# Nanobody design review: UPF0235 protein CA12_25250

Target, the bacterial UPF0235 protein CA12_25250: MTAAPAATLTVKVVPGASRSAVVGWLGEALKVRVAAPPERGKANAAVLALLAEALGVPQQAVTLAAGPTSPRKTIRVEGLSNTEVRRRLGG

Starting nanobody, numbered sequentially along the chain: QVQLQESGGGLVQAGGSLRLSCAASGTISFIYRMGWYRQAPGKERELVAGITNIGRTNYADSVKGRFTISRDNAKNTVYLQMNSLKPEDTAVYYCAVLTHVTADGSDPYDYWGQGTQVTVSS

Predicted starting complex, target first:
């Protein structure tokens, strides 16, 4: 029985930007700007929503695995391999 | 800053084919959407086709079945294969890109090319 694929990626977040954007890869981390208020919960939600849209997966497939208070966050993506995540995000 | 360069336009007889290319250059980390618009003399610019980073496509009804959009993410290049061309397809074709993901998908394209003329003779 083969487990469903899952991926993990590191995101570096710049909160408080004028608009949300996936900026690109900086080494092994994906740089993301978010327009949400600097309040921690809102910035995290914005990051997850942005990644779900960019990856083309349901929002519930994208979860925060580590770093809720850190600009460097670990994101888990259900349904995609690490290779597929990199391919979809231009990495 | 992103610069866009279209190529592949020209004069073709009705029923013929052309393939447009648009390469994006400059300071590029990520391109979410790429698309083609066209503008005929005296008309408003209209969307022809769009494609997202994951390959989801959309087409104007007037070109469905005849035009195919594709992209090469490694080259930051978008293509428009135009088959079964009609005189009504005569226009300047513009490449456009959107360099950020929006949660609601409503943002307008933020960079535009200079345009390439496509002329379809009867």
């Amino acid at each position: 029985m083969t487990a469903a694929p899952a991926a993990t990626l590191t995101v570096k977040v710049v909160p408080g930007a004028s608009r949300s954007a996936v900026v690109g890869w900086l080494g092994e981390a994906l740089k993301v700007r978010v327009a949400a208020p600097p309040e921690r919960g809102k910035a995290n939600a914005a990051v997850l929503a942005l990644l779900a849209e960019a990856l083309g997966v349901p929002q519930q497939a994208v979860t925060l695995a580590a770093g809720p208070t850190s600009p460097r966050k670990t994101i888990r993506v259900e349904g995609l391999s690490n290779t597929e995540v990199r391919r979809r995000l231009g990495g | 800053q992103v610069q866009l360069q279209e190529s592949g336009g020209g004069l073709v007889q009705a029923g013929g084919s052309l393939r447009l290319s648009c390469a994006a250059s400059g300071t590029i980390s990520f391109i979410y959407r790429m698309g083609w618009y066209r503008q005929a003399p005296g008309k408003e610019r209209e969307l022809v086709a769009g494609i997202t980073n994951i390959g989801r496509t959309n087409y104007a009804d007037s070109v469905k079945g005849r035009f195919t959009i594709s992209r090469d993410n490694a080259k930051n290049t978008v293509y428009l294969q135009m088959n079964s061309l009609k005189p009504e397809d005569t226009a300047v074709y513009y490449c456009a890109v959107l360099t950020h993901v929006t949660a609601d998908g409503s943002d307008p394209y933020d960079y535009w090319g200079q345009g390439t003329q496509v002329t379809v003779s009867s």

All structures, and all judgments of whether a mutation strengthens, weakens or preserves binding, are computed rather than measured.

## S29I

Scoring S29I suggests essentially unchanged binding, so the starting design remains the reference, the best design so far. In the binder's CDR1, S29 hydrogen-bonds to the backbone of target V23. Isoleucine gives up that bond and rests against target G24, apparently an even trade.

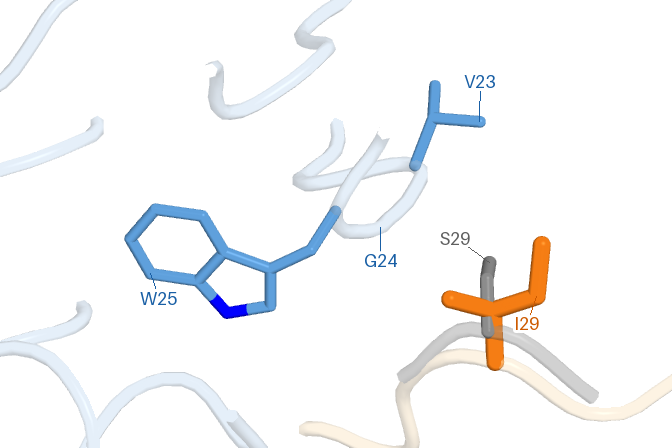
S29I beside target V23, G24 and W25, with the old side chain gray, the new one orange and target residues blue. Only one of the repeated predictions is pictured each time, with dashes for its possible hydrogen bonds; the text follows the consensus of the predictions, so the two can differ.

## F30S

If F30S is introduced, binding is predicted to weaken sharply, and the reference stands. F30 in CDR1 lies against the hydrophobic target residues V22 and L89. Serine cannot be placed reliably in the model, but so small and polar a side chain probably leaves that patch uncovered.

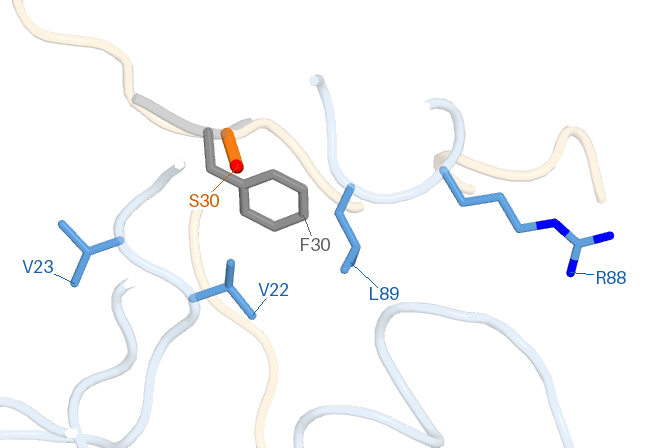
F30S with target V22, V23, R88 and L89.

## I54L

The modelled interface after I54L is plausibly less stable, and the mutation is dropped. I54 in CDR2 leans on target R88, while leucine's position is uncertain. The two are equally large and similarly hydrophobic, so the branching of the side chain may be what matters.

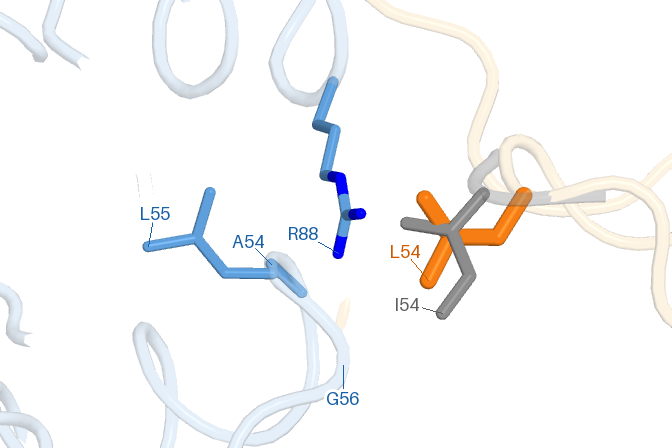
I54L with target A54, L55, G56 and R88.

## F30Y and V101F

Scoring F30Y with V101F predicts poorer binding, so neither is kept. In the reference, F30 meets target V22 and L89, and V101 in CDR3 sits against the helical target residues L50, E53 and A54. Neither replacement has a dependable placement. Added bulk could crowd either site, but this candidate cannot separate the effects.

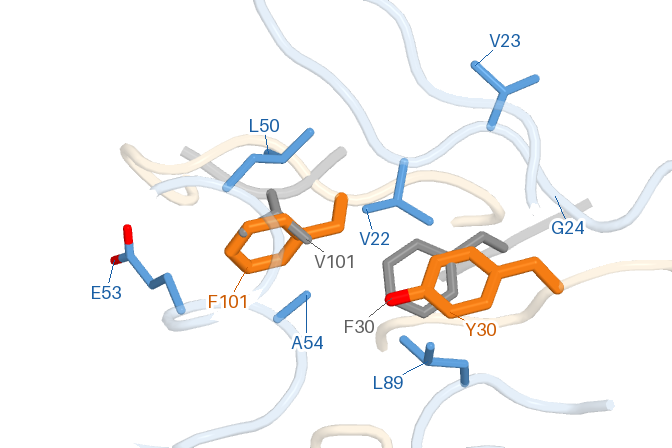
F30Y and V101F with target V22, L50, E53, A54, L89 and nearby residues.

## F30I and T102V

If F30I and T102V are introduced together, binding is expected to weaken, and both are discarded. F30I removes the aromatic ring from target V22 and L89. T102V removes a CDR3 hydroxyl from a residue that only grazes target E53. The lost ring is a plausible cause, though neither mutation is isolated and both new side chains are uncertainly placed.

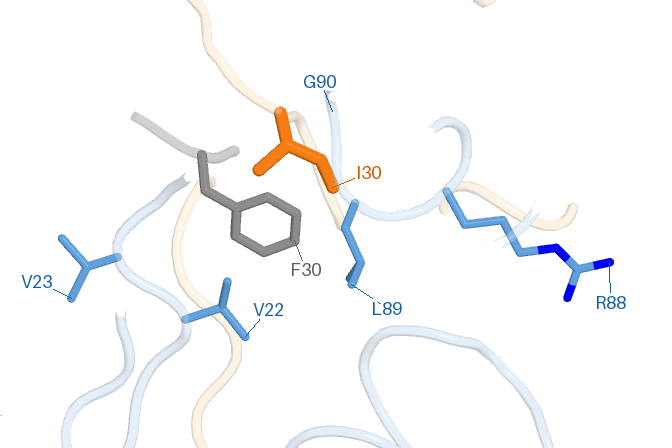
F30I with target V22, V23, R88, L89 and G90.

## A103L

The interface after A103L is predicted to be more stable, and this candidate becomes the reference. A103 in CDR3 has no consistent contact, whereas leucine reaches target A49, L50 and E53. Covering more nonpolar surface on that helix probably outweighs the packing lost elsewhere, between binder F30 and target V22 and between binder H100 and target R19.

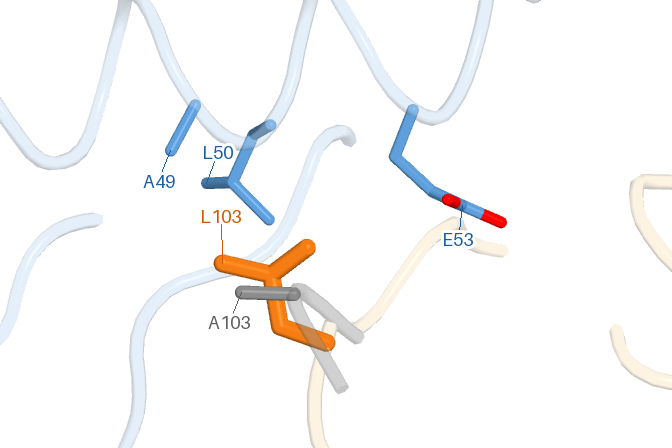
A103L with target A49, L50 and E53.

## S29Q

Scoring S29Q predicts about the same binding, leaving the reference unchanged. Here S29 only brushes target V23, G24 and G90, and glutamine is just as loosely associated with G24, W25 and G90. A salt bridge appears between binder R56 and target E53, without an evident net benefit.

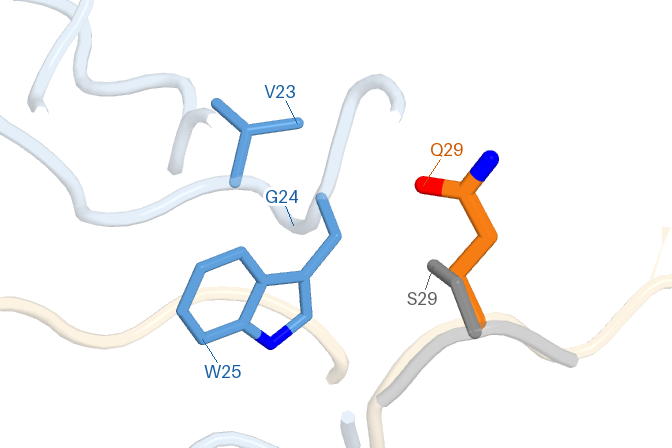
S29Q with target V23, G24 and W25.

## F30Y

If F30Y is introduced alone, predicted binding weakens, so phenylalanine stays. Both rings contact target L89, and the contacts do not explain the difference. One possibility is that tyrosine's hydroxyl is costly to bury in these nonpolar surroundings.

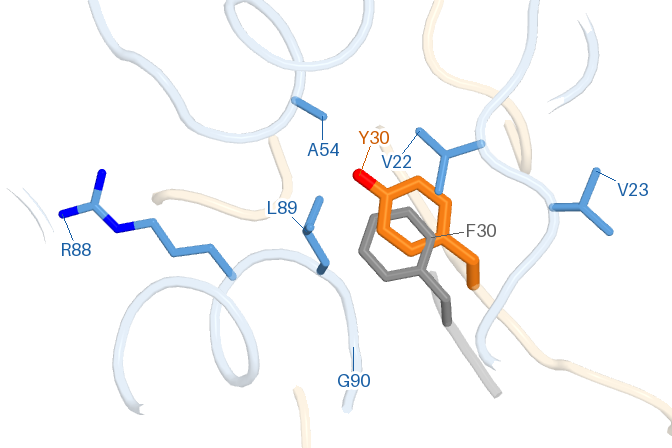
F30Y with target V22, V23, A54, R88, L89 and G90.

## T99I

The modelled interface after T99I is plausibly more stable, and the mutation joins A103L in the reference. T99 in CDR3 makes no lasting contact, and isoleucine only skims target A21.

The larger changes lie elsewhere. Binder F30 regains its packing against target V22, as does binder H100 against target R19. Binder V101 forms a backbone-to-backbone hydrogen bond with target S20 while losing contact with V22 and A54. The benefit therefore seems indirect, perhaps through a shift in how CDR3 sits.

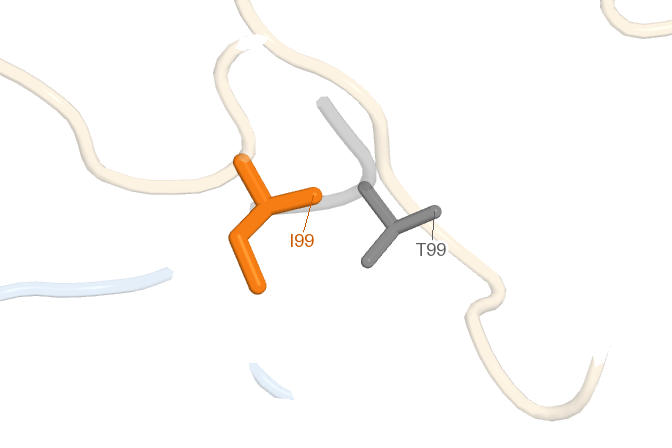
T99I, with no target residue close enough to be drawn.

## Y32R

Scoring Y32R predicts much poorer binding, and the candidate is rejected. Y32 in CDR1 both rests on and hydrogen-bonds to target E53. Arginine keeps the packing and makes a salt bridge instead. Binder S29 gains a backbone hydrogen bond with target V23 and binder F30 reaches target A54, but binder L103 loses its contact with E53.

These changes do not readily explain so large a drop. The tyrosine ring may support the surrounding loops in a way that a flexible, charged chain cannot.

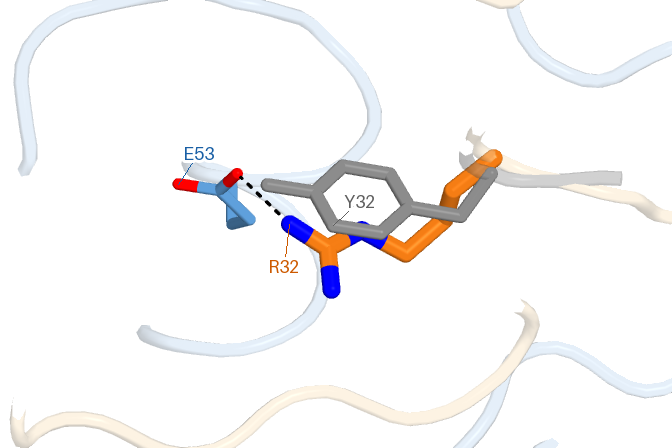
Y32R with target E53.

## D107E and D110E

If D107E and D110E are introduced into CDR3, binding is expected to stay about the same, and neither is carried forward. Position 107 has no steady partner with either acid, and position 110 keeps its salt bridge to target R19. That pairing seems to tolerate a longer side chain of the same charge.

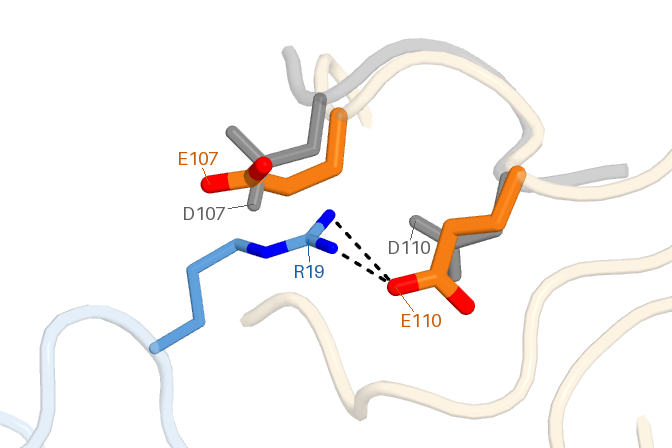
D107E and D110E with target R19.

## S29Q and D107Y

The interface after S29Q with D107Y is computed to be more stable, and both enter the reference. Position 29 exchanges a hydrogen bond to the backbone of target V23 for one to the backbone of W25, and also lies against G24. Position 107 makes no sustained contact before or after.

Glutamine supplies the visible change, yet S29Q alone is neutral in an earlier reference and D107Y is never tested alone. The credit belongs to the pair.

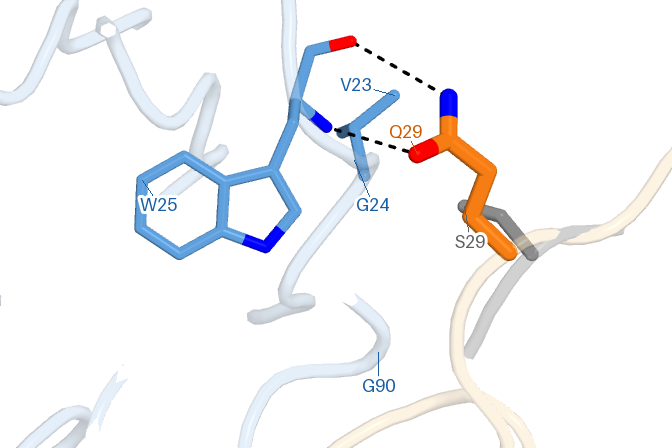
S29Q with target V23, G24, W25 and G90.

## R56E and T102V

Scoring R56E with T102V predicts poorer binding, so the reference holds. R56 in CDR2 now forms a salt bridge with target E53, which glutamate loses. V102 gives up threonine's light touch on E53, and the backbone of binder P108 loses its hydrogen bond to target R19. Reversing a charge near E53 is a reasonable explanation, but T102V may contribute too.

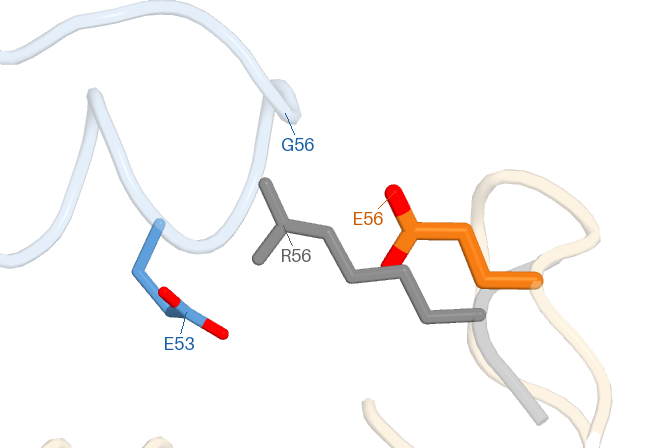
R56E with target E53 and G56.

## N53F and V101S

If N53F and V101S are introduced, predicted binding falls steeply, and neither is retained. Binder N53 in CDR2 hydrogen-bonds to the backbones of target A54 and R88, which a phenylalanine side chain cannot do. Binder V101 bonds through its backbone to target S20 and nestles against L50 and E53, where serine would offer less nonpolar surface. The model settles on no clear position for either replacement, and either could be responsible.

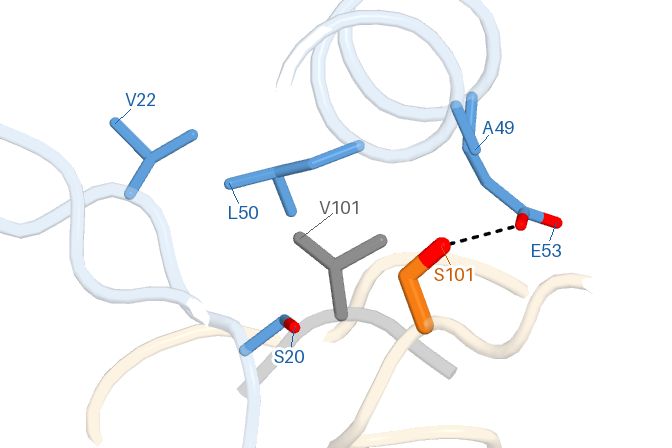
V101S with target S20, V22, A49, L50 and E53.

## N53F and P108H

The modelled interface after N53F with P108H is far less stable, and this pair is also dropped. Besides removing the asparagine that bonds to target A54 and R88, it replaces a rigid CDR3 proline whose backbone bonds to target R19. Both new residues are poorly defined. Two large losses sharing N53F cast suspicion on it, although neither isolates it.

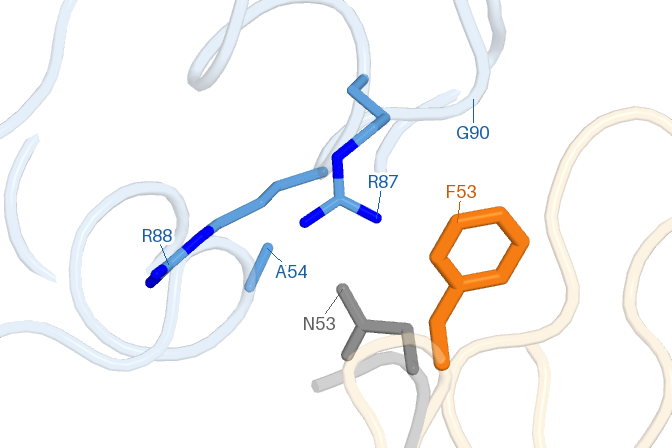
N53F with target A54, R87, R88 and G90.

## Q29H

Scoring Q29H predicts roughly unchanged binding, so glutamine stays. Histidine gives up the close contact with target G24 and the bond to the W25 backbone, making only glancing contact with V23, G24 and G90. This suggests that glutamine's specific contacts contribute little.

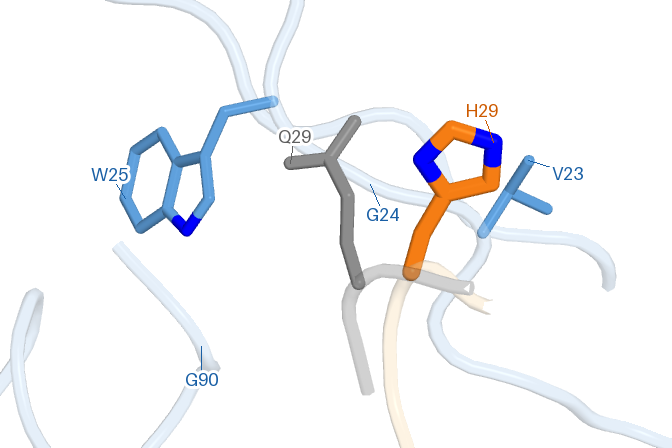
Q29H with target V23, G24, W25 and G90.

## The design with S29Q, T99I, A103L and D107Y

The best design overall carries these four mutations. It is predicted to bind far better than the starting nanobody, and its interface is modelled with confidence.

Final sequence: QVQLQESGGGLVQAGGSLRLSCAASGTIQFIYRMGWYRQAPGKERELVAGITNIGRTNYADSVKGRFTISRDNAKNTVYLQMNSLKPEDTAVYYCAVLIHVTLDGSYPYDYWGQGTQVTVSS

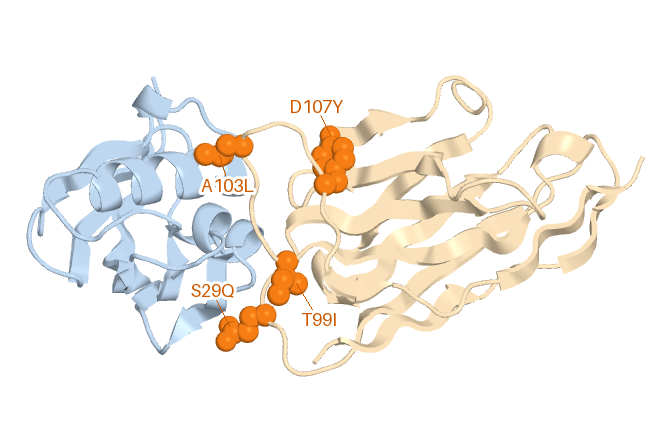
The whole final complex, with the target pale blue, the binder pale orange and the side chains that differ from the start as orange spheres.

## What the predictions favor

The predictions favor well-fitted hydrophobic side chains on the binder: phenylalanine at 30 against target V22 and L89, isoleucine at 54 against target L55, G56 and R88, and valine at 101 and leucine at 103 along the target helix bearing A49, L50 and E53. Isoleucine at 99 helps, probably indirectly.

Polar contacts surround these. Target E53 is met by binder Y32 and R56, and target R19 by binder H100, the P108 backbone and an acid at 110. Binder N53 bonds to the target backbone. Support for binder N53, R56, V101 and P108 comes only from their contacts and from paired mutations. Position 29 is permissive, and the role of Y107 is unresolved.

The clearest things to avoid are serine or tyrosine at 30, leucine at 54 and arginine at 32, despite its salt bridge. With less certainty, the predictions also disfavor phenylalanine at 53, an acid at 56, and a much larger or a small polar side chain at 101.